Student: The target is a bacterial transcriptional repressor, possibly just one domain: MAIRSKLNELRTVLRAQGLRATPSRIAVLDLLRSKRRPVSHSEVSAELANAGWDPATLYRNLVDLADVGLVRRTDVGDHVWRFELIDAEHDATRHPHFVCTGCGTVECLPPMELALPKAKTPRSVRQRRVEVQVRGLCDTCG

The starting binder is an antibody Fv: VH: QVQLVQSGAEVKKPGASVKVSCKASGYTFPDDLMHWVRQAPGQGLEWMGYIIPEYDLIKYNEKFRGKATMTSDTSASTAYMELSSLRSDDTAVYYCARARIKTLAMDYWGQGTTVTVSS VL: DIVMTQSPSTLSASVGDRVTITCKASQDIEDNLAWYQQKPGKAPKLLISDATSLQSGVPSRFSGSGSGTEFTLTISSLQPDDFATYFCQQDIGSPWTFGQGTKLEIK

Structure prediction before any mutation:
């Protein structure tokens, strides 16, 4: 029951983690839920521009959500932190991300079967304790 | 232990520009906000904007857009604010102030830089 | 712009008095309010963040309360070092704005 689309459920989730269910926190969490992909702070600020909240306030909210385990921070190699809602029902482990080498768009991929080579690999790779990124051109750039 | 040391007082003529520096020590400079706040003689405090050096994220109070330019040099742990096309009503004390992202409140302030604009 | 209105503008009090300064926001700022103390010729000093959280090193006679649009700074027993100007400031909406200040004077 951790994630649903109703506003009252977002309040419950925040309060269960010891966070006040303020309008700005609810808005950030709801945005991440609707996007269903990793988003940067600048994208969050642009999407919530009409609400009038300062970008630094929104960044604080993202950090607070990550600290309590509701949101995952991801760096896809461009040194820009992206934030993604943790879906307890679907995502007990990390999932792969697609990164467009043309425009930098990041998308979530469904779980992938990783074929391991016969060559010696680190234990973390053999145990699938890894983060997987797939880099290429998106349909718009390709 | 956190310390912000600003450049010295400036006297300028109208139409000139001035660049105020703020050297930070005792914390991880790029990770926190650096604000600029002005105080005209006998007046209250007025927020001018901030920079977050790690992201080169800059937010201006729209009143000062075009007047103020904020930059930083991470290798020198120094923030800068340049004021252009100075007028007499730009006479004020200019403060830099650090804020941690987790609290947003300005917990350490520089000593202030007095900028005087007179003909 | 979010307007921050402090009252009173000037307050005269004696050592030992309990004093209260109020700050009203023109719209809901949640708990995104800070209080600062400033003495003549000096930079402001942070007293309270997030409406109620006392800064390390600030005496416990200072306290903050409120949320939403109305906030209060209280000094429970005024000391000689407390005569200064006090500012509230919101950090939720851009531009960030200060109250006009409250000058606390010795009676």
């Amino acid at each position: 029951m951790a994630i649903r689309s109703k506003l009252n459920e977002l309040r419950t989730v925040l309060r269960a983690q010891g966070l006040r269910a303020t309008p700005s926190r609810i808005a950030v969490l709801d945005l991440l839920r609707s996007k269903r992909r990793p988003v940067s702070h600048s994208e969050v600020s642009a999407e919530l521009a009409n609400a009038g909240w300062d970008p630094a306030t929104l960044y604080r909210n993202l950090v607070d959500l990550a600290d309590v385990g509701l949101v995952r921070r991801t760096d896809v190699g461009d040194h820009v932190w992206r934030f993604e809602l943790i879906d307890a029902e679907h995502d007990a482990t990390r999932h792969p991300h697609f990164v467009c080498t043309g425009c930098g768009t990041v998308e979530c991929l469904p779980p992938m079967e990783l074929a391991l080579p016969k060559a010696k690999t680190p234990r973390s790779v053999r145990q699938r304790r890894v983060e997987v990124q797939v880099r290429g051109l998106c349909d718009t750039c390709g | 232990q956190v310390q912000l040391v600003q450049s010295g007082a400036e006297v300028k003529k109208p139409g000139a520009s001035v660049k105020v520096s703020c050297k930070a020590s005792g914390y991880t400079f790029p990770d926190d906000l650096m604000h600029w706040v002005r105080q005209a003689p006998g007046q209250g405090l007025e927020w001018m904007g901030y920079i977050i050096p790690e992201y080169d994220l800059i937010k201006y109070n729209e009143k000062f857009r075009g007047k103020a330019t904020m930059t930083s040099d991470t290798s020198a742990s120094t923030a800068y604010m340049e004021l252009s096309s100075l007028r007499s009503d730009d006479t004020a004390v200019y403060y830099c102030a650090r804020a941690r992202i987790k609290t947003l409140a300005m917990d350490y302030w520089g000593q202030g830089t007095t900028v005087t604009v007179s003909s | 712009d979010i307007v921050m209105t402090q009252s009173p503008s000037t307050l005269s009090a004696s050592v030992g008095d309990r004093v209260t300064i109020t700050c009203k926001a023109s719209q809901d700022i949640e708990d995104n309010l800070a209080w600062y103390q400033q003495k003549p010729g000096k930079a402001p000093k942070l007293l309270i963040s997030d409406a109620t959280s006392l800064q390390s090193g600030v005496p416990s006679r200072f306290s903050g309360s409120g949320s939403g649009t109305e906030f209060t700074l209280t000094i429970s027993s005024l000391q000689p070092d407390d005569f200064a100007t006090y500012f509230c400031q919101q950090d939720i909406g851009s531009p960030w704005t200060f109250g006009q200040g409250t000058k606390l004077e010795i009676k």

Which site does it cover?

Tutor: Mainly the target's loop and helix from Gly52 to Asp67, flanked by Arg20 to Ser24 and by Trp81. Numbering is sequential along each chain, not an antibody scheme. Structures and outcomes alike are computed, with nothing measured in a lab.

Student: Call the best design so far the parent. Heavy-chain Tyr55 hydrogen-bonds to target Tyr59 and rests against Trp81, while heavy-chain Leu33 and light-chain Gly93 only graze the target. Is binding lower or higher after heavy-chain Leu33Asp/Tyr55Arg with light-chain Gly93Leu?

Tutor: Much lower, by prediction. No reliable pose emerges, and the three mutations cannot be judged separately.

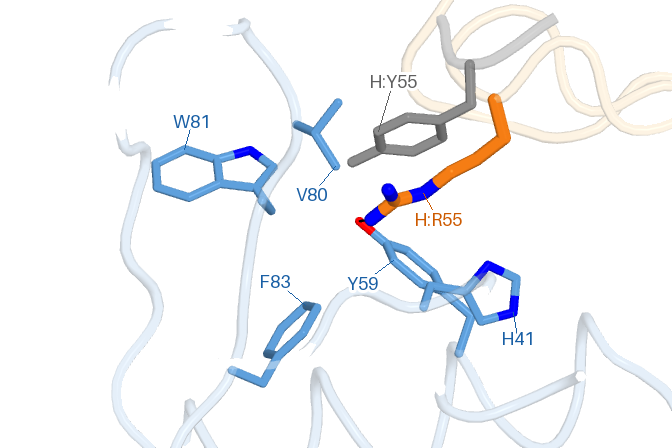
Heavy-chain Tyr55Arg, old side chain gray and new orange, with target His41, Tyr59 and Trp81 in blue. Only one of the repeated predictions is pictured each time, with dashes for its possible hydrogen bonds; only those that persist from model to model count as bonds in the text.

Student: Heavy-chain Tyr50 hydrogen-bonds to target Asp54 and the Ala56 backbone. Heavy-chain Ile101 touches target Tyr59, and light-chain Ile92 target Trp53. Does heavy-chain Tyr50Trp/Ile101Val with light-chain Ile92Thr favour binding or disfavour it?

Tutor: It strongly disfavours predicted binding, leaving the pose uncertain. Tryptophan lacks tyrosine's hydroxyl and the other replacements offer less nonpolar surface; either could matter.

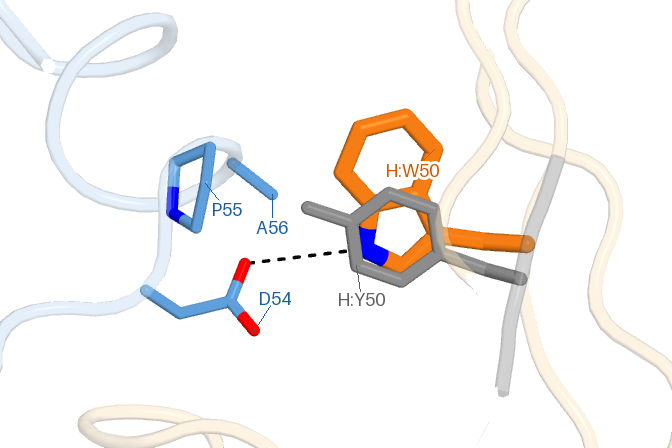
Heavy-chain Tyr50Trp beside target Asp54, Pro55 and Ala56.

Student: If the binder carried heavy-chain Tyr55Trp/Ile101Gln with light-chain Ile92Asn, changing those contacts with target Tyr59, Trp81 and Trp53, would binding get stronger?

Tutor: No, it is expected to weaken sharply. Polar amides may be poor substitutes for isoleucines against aromatic rings, though there is no dependable structure to check.

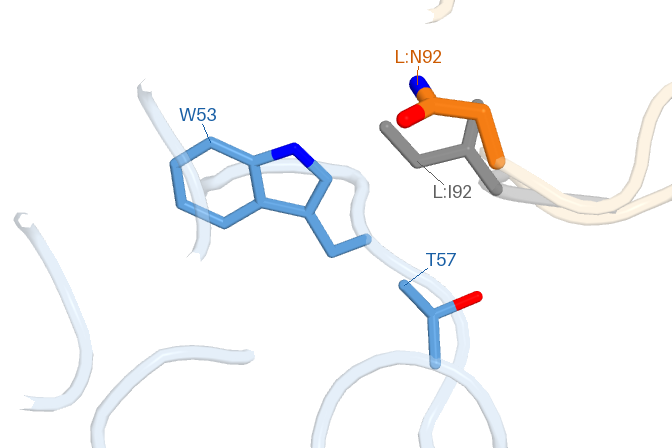
Light-chain Ile92Asn with target Trp53 and Thr57.

Student: Heavy-chain Leu104, in CDR-H3, lies against target Ala56, Thr57 and Arg60. If we make Leu104Trp, do we lose affinity?

Tutor: Yes, predicted affinity falls steeply, and the binder finds no clear placement. The indole is probably too bulky to sit so close to the helix.

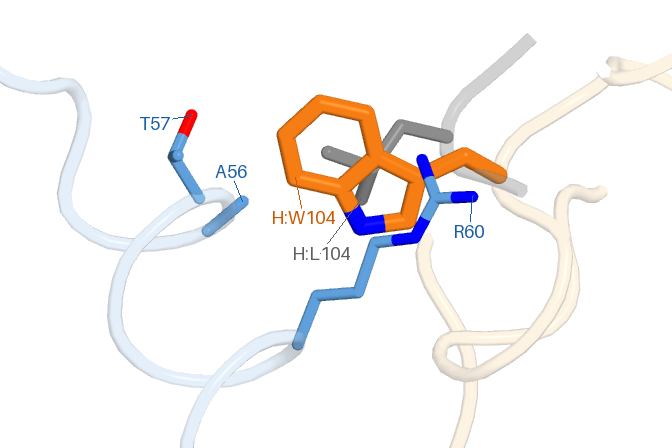
Heavy-chain Leu104Trp with target Ala56, Thr57 and Arg60.

Student: Light-chain Trp96 hydrogen-bonds to target Asp54. Would heavy-chain Ile101Glu with light-chain Ile92Phe/Trp96Lys, also replacing the isoleucines on target Tyr59 and Trp53, beat the parent?

Tutor: Probably not; it is predicted to fall far short, with no settled pose. Putting two charges where nonpolar surfaces meet the target may be costly.

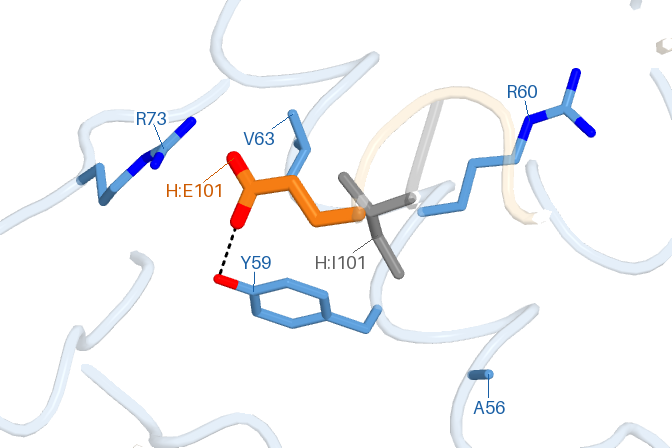
Heavy-chain Ile101Glu near target Tyr59, Arg60 and Val63.

Student: Heavy-chain Ile52, in CDR-H2, makes no lasting target contact. Does the Ile52Phe variant bind less or more avidly than the parent?

Tutor: More avidly, as modelled, so it becomes the parent. The phenylalanine meets target Tyr59, and heavy-chain Leu33 now settles against target Ala56. The ring likely spans a gap that isoleucine cannot.

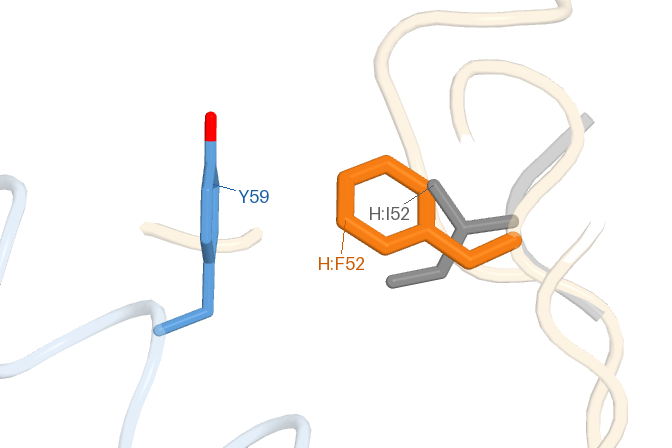
Heavy-chain Ile52Phe beside target Tyr59.

Student: Heavy-chain Leu33 and Leu104 now both touch target Ala56; light-chain Thr52 has no steady partner. Is binding lower or higher after heavy-chain Leu33Asp/Leu104Gly with light-chain Thr52Asn?

Tutor: Far lower in the prediction, with no trustworthy pose. Losing both leucines plausibly strips the nonpolar cover from that part of the helix.

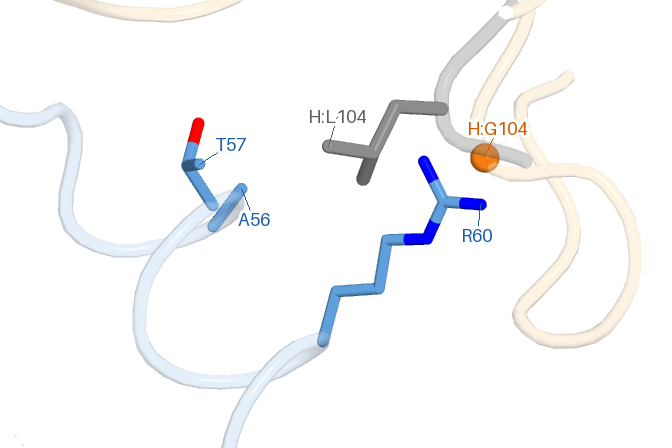
Heavy-chain Leu104Gly, laid onto the parent's pose, with target Ala56, Thr57 and Arg60.

Student: Light-chain Gly93, in CDR-L3, brushes target Gly52 and Asp54. Does Gly93Asp favour binding or disfavour it?

Tutor: It heavily disfavours computed binding, and the pose is unresolved. There may be no room for a side chain, and target Asp54 could repel the added acid.

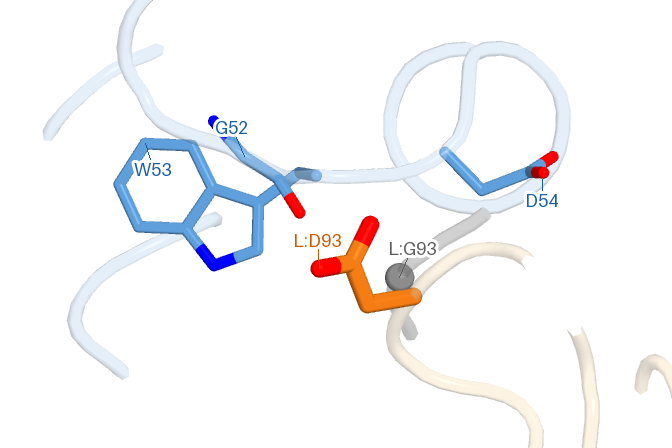
Light-chain Gly93Asp with target Gly52, Trp53 and Asp54.

Student: Light-chain Glu30, in CDR-L1, touches target Pro23 and hydrogen-bonds to Thr22 and Ser24. Would Glu30Ser make binding stronger?

Tutor: No, it is predicted to weaken instead. Serine keeps only a contact with target Thr22, apparently too short to reach Ser24 at the helix's start. Elsewhere, a hydrogen bond to target Arg60 appears and one to Thr57 goes.

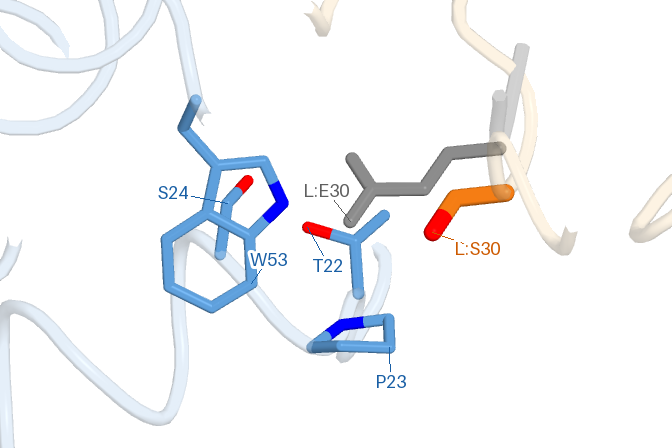
Light-chain Glu30Ser with target Thr22, Pro23 and Ser24.

Student: If we make heavy-chain Tyr50Arg, replacing the tyrosine bonded to target Asp54 and Ala56, do we lose affinity?

Tutor: Yes, modelled affinity drops greatly, without a convincing pose. Arginine can pair with aspartate, but that seems not to replace the fit of the ring and hydroxyl.

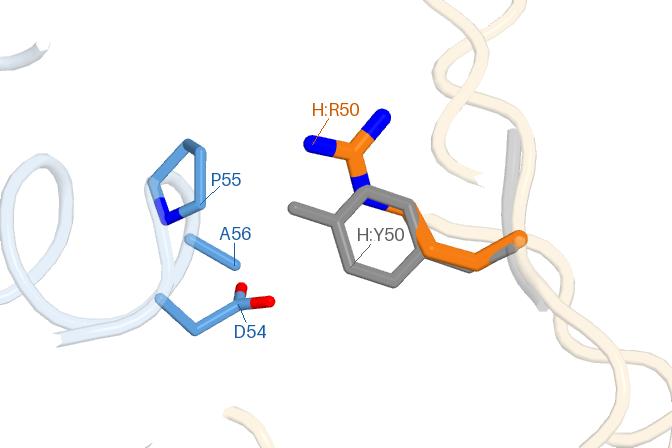
Heavy-chain Tyr50Arg, laid onto the parent's pose, with target Asp54, Pro55 and Ala56.

Student: Light-chain Glu30Ile/Ile92Tyr/Gly93Ser alters residues touching target Ser24, Trp53 and Gly52, respectively. Assuming it were built, would it beat the parent?

Tutor: Probably not; predicted binding is much poorer and the placement unclear. Isoleucine cannot make glutamate's hydrogen bonds, and the larger CDR-L3 residues may crowd the target's loop.

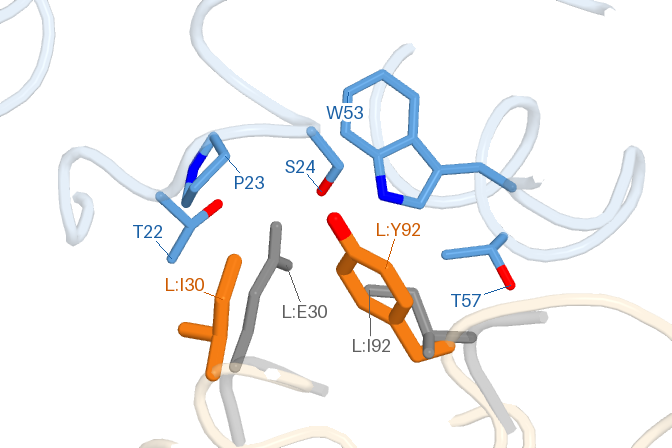
Light-chain Glu30Ile/Ile92Tyr, laid onto the parent's pose, with target Thr22, Ser24 and Trp53.

Student: Does heavy-chain Tyr50Ala, trimming the side chain on target Asp54 and Ala56, bind less or more avidly?

Tutor: Far less avidly, by prediction, with no firm pose. A methyl group presumably supplies neither the packing nor the hydrogen bonds.

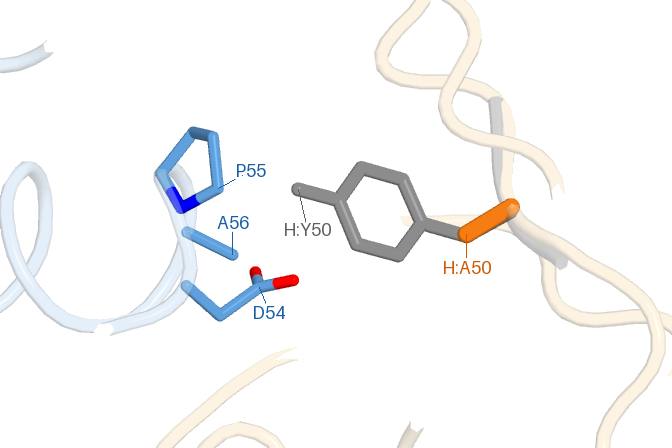
Heavy-chain Tyr50Ala, laid onto the parent's pose, with target Asp54, Pro55 and Ala56.

Student: Light-chain Asp91 hydrogen-bonds through its backbone to target Thr57. Is binding lower or higher after Asp91His?

Tutor: Higher, as computed, and the mutation is carried forward. Histidine keeps that bond, while light-chain Ile92 loses its own to target Thr57. The contacts don't explain the gain.

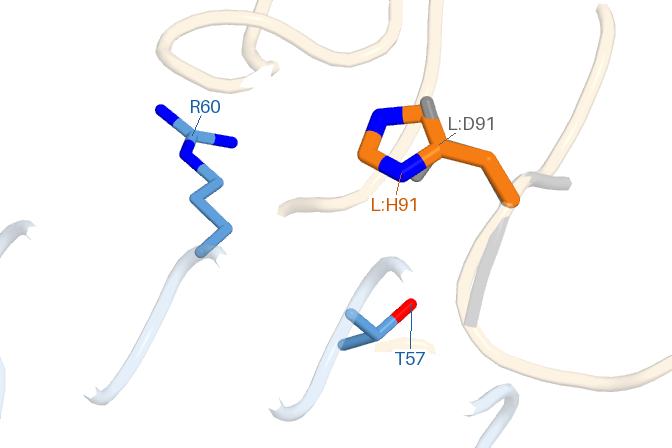
Light-chain Asp91His with target Thr57 and Arg60.

Student: Heavy-chain Glu54 just skims target Trp81. Does Glu54Ser favour binding or disfavour it?

Tutor: Neither, the prediction suggests, so the parent stays. Serine has no steady contact, and light-chain Ser94 gains one with target Asp54. The glutamate seems to contribute little in this parent.

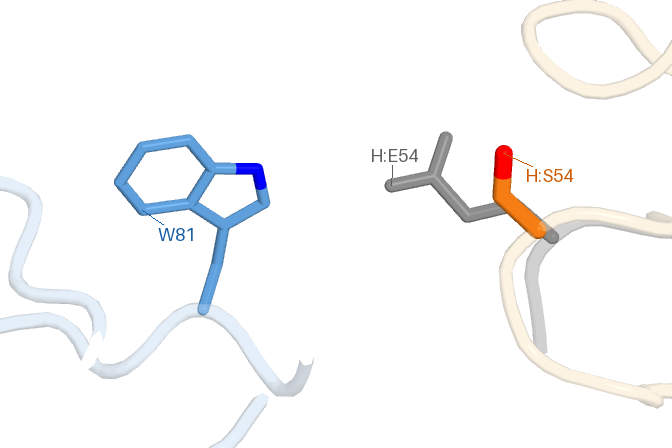
Heavy-chain Glu54Ser near target Trp81.

Student: Heavy-chain Tyr50Asn/Ile101Phe with light-chain His91Leu replaces residues contacting target Asp54, Ala56, Thr57, Tyr59 and Arg60. Would this step strengthen binding?

Tutor: No, it is expected to weaken greatly, and no reliable pose results. Losing the tyrosine might suffice, judging from its single mutations, but the others may contribute.

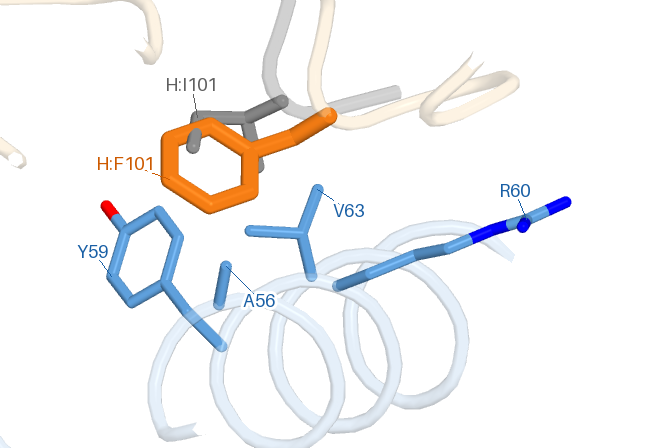
Heavy-chain Ile101Phe with target Tyr59, Arg60 and Val63.

Student: Heavy-chain Tyr55 now touches target His41 and Tyr59, heavy-chain Leu57 grazes target His41 and Pro55, and light-chain Trp96 bonds to target Asp54. If we make heavy-chain Tyr55Glu/Leu57Gln with light-chain Trp96His, do we lose affinity?

Tutor: No, predicted affinity rises, giving a new parent. The glutamate still touches and hydrogen-bonds to target Tyr59, the glutamine stays marginal, and the histidine meets target Asp54 without the hydrogen bond. Heavy-chain Glu54, Lys59 and Thr103 gain contacts with target Trp81, Pro55 and Arg60, respectively, while heavy-chain Leu104 leaves target Thr57. That resettling may explain the gain, but no single mutation can be credited.

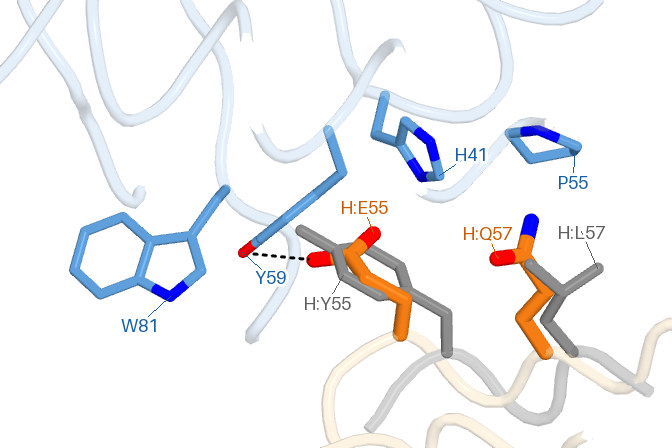
Heavy-chain Tyr55Glu/Leu57Gln with target His41, Pro55, Tyr59 and Trp81.

Student: Heavy-chain Tyr50Ser/Thr103Gln with light-chain Glu30Asp changes residues hydrogen-bonded to target Asp54, Arg60 and Ser24, respectively. Would it beat the parent?

Tutor: Probably not; it is predicted to fall short. The serine and glutamine make no steady contacts, and the aspartate gives up target Ser24 for a salt bridge with Arg20. That bridge, and contacts gained elsewhere with target Ala56 and Gly52, apparently fail to repay the lost bonds.

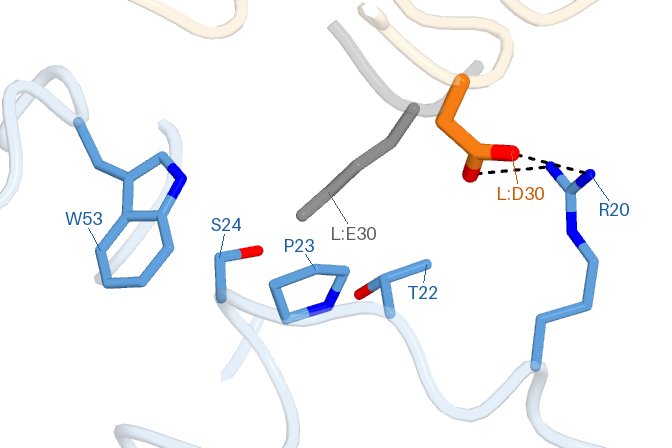
Light-chain Glu30Asp with target Arg20, Thr22 and Ser24.

Student: Which design ranks best overall?

Tutor: The one with heavy-chain Ile52Phe/Tyr55Glu/Leu57Gln and light-chain Asp91His/Trp96His. It is predicted to bind far better than the start, with moderate confidence in its interface: VH: QVQLVQSGAEVKKPGASVKVSCKASGYTFPDDLMHWVRQAPGQGLEWMGYIFPEEDQIKYNEKFRGKATMTSDTSASTAYMELSSLRSDDTAVYYCARARIKTLAMDYWGQGTTVTVSS VL: DIVMTQSPSTLSASVGDRVTITCKASQDIEDNLAWYQQKPGKAPKLLISDATSLQSGVPSRFSGSGSGTEFTLTISSLQPDDFATYFCQQHIGSPHTFGQGTKLEIK

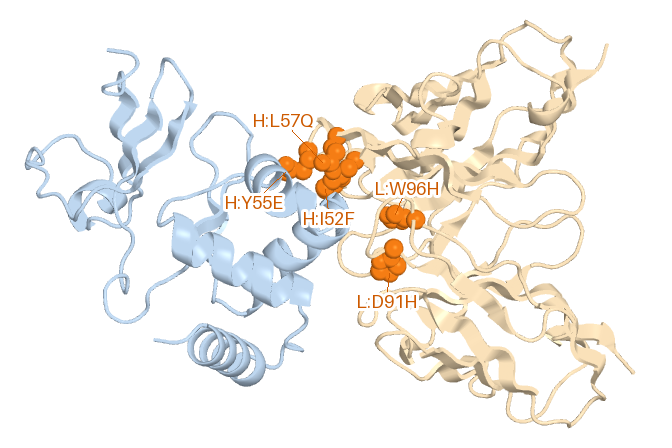
The final complex, target pale blue and binder pale orange, with side chains that differ from the start as orange spheres.

Student: What does this target want from a binder?

Tutor: At the centre, the predictions favour heavy-chain Tyr50, bonding to target Asp54 and Ala56, and a medium-sized nonpolar residue, heavy-chain Leu104, against the helix. Target Tyr59 suits an aromatic ring at heavy-chain 52, alongside heavy-chain Ile101, while light-chain Ile92 covers target Trp53.

Around that centre, they favour the reach of light-chain Glu30 to target Ser24, and histidine over aspartate at light-chain 91. Heavy-chain Glu55 and Gln57 with light-chain His96 are supported only as a set. Salt bridges join heavy-chain Lys102 to target Asp64 and Asp67, and light-chain Asp31 and Asp50 to target Arg20 and Arg60, though no step tests them.

The predictions argue against replacing heavy-chain Tyr50, putting tryptophan at heavy-chain 104, shortening light-chain Glu30, or adding an acid in place of light-chain Gly93.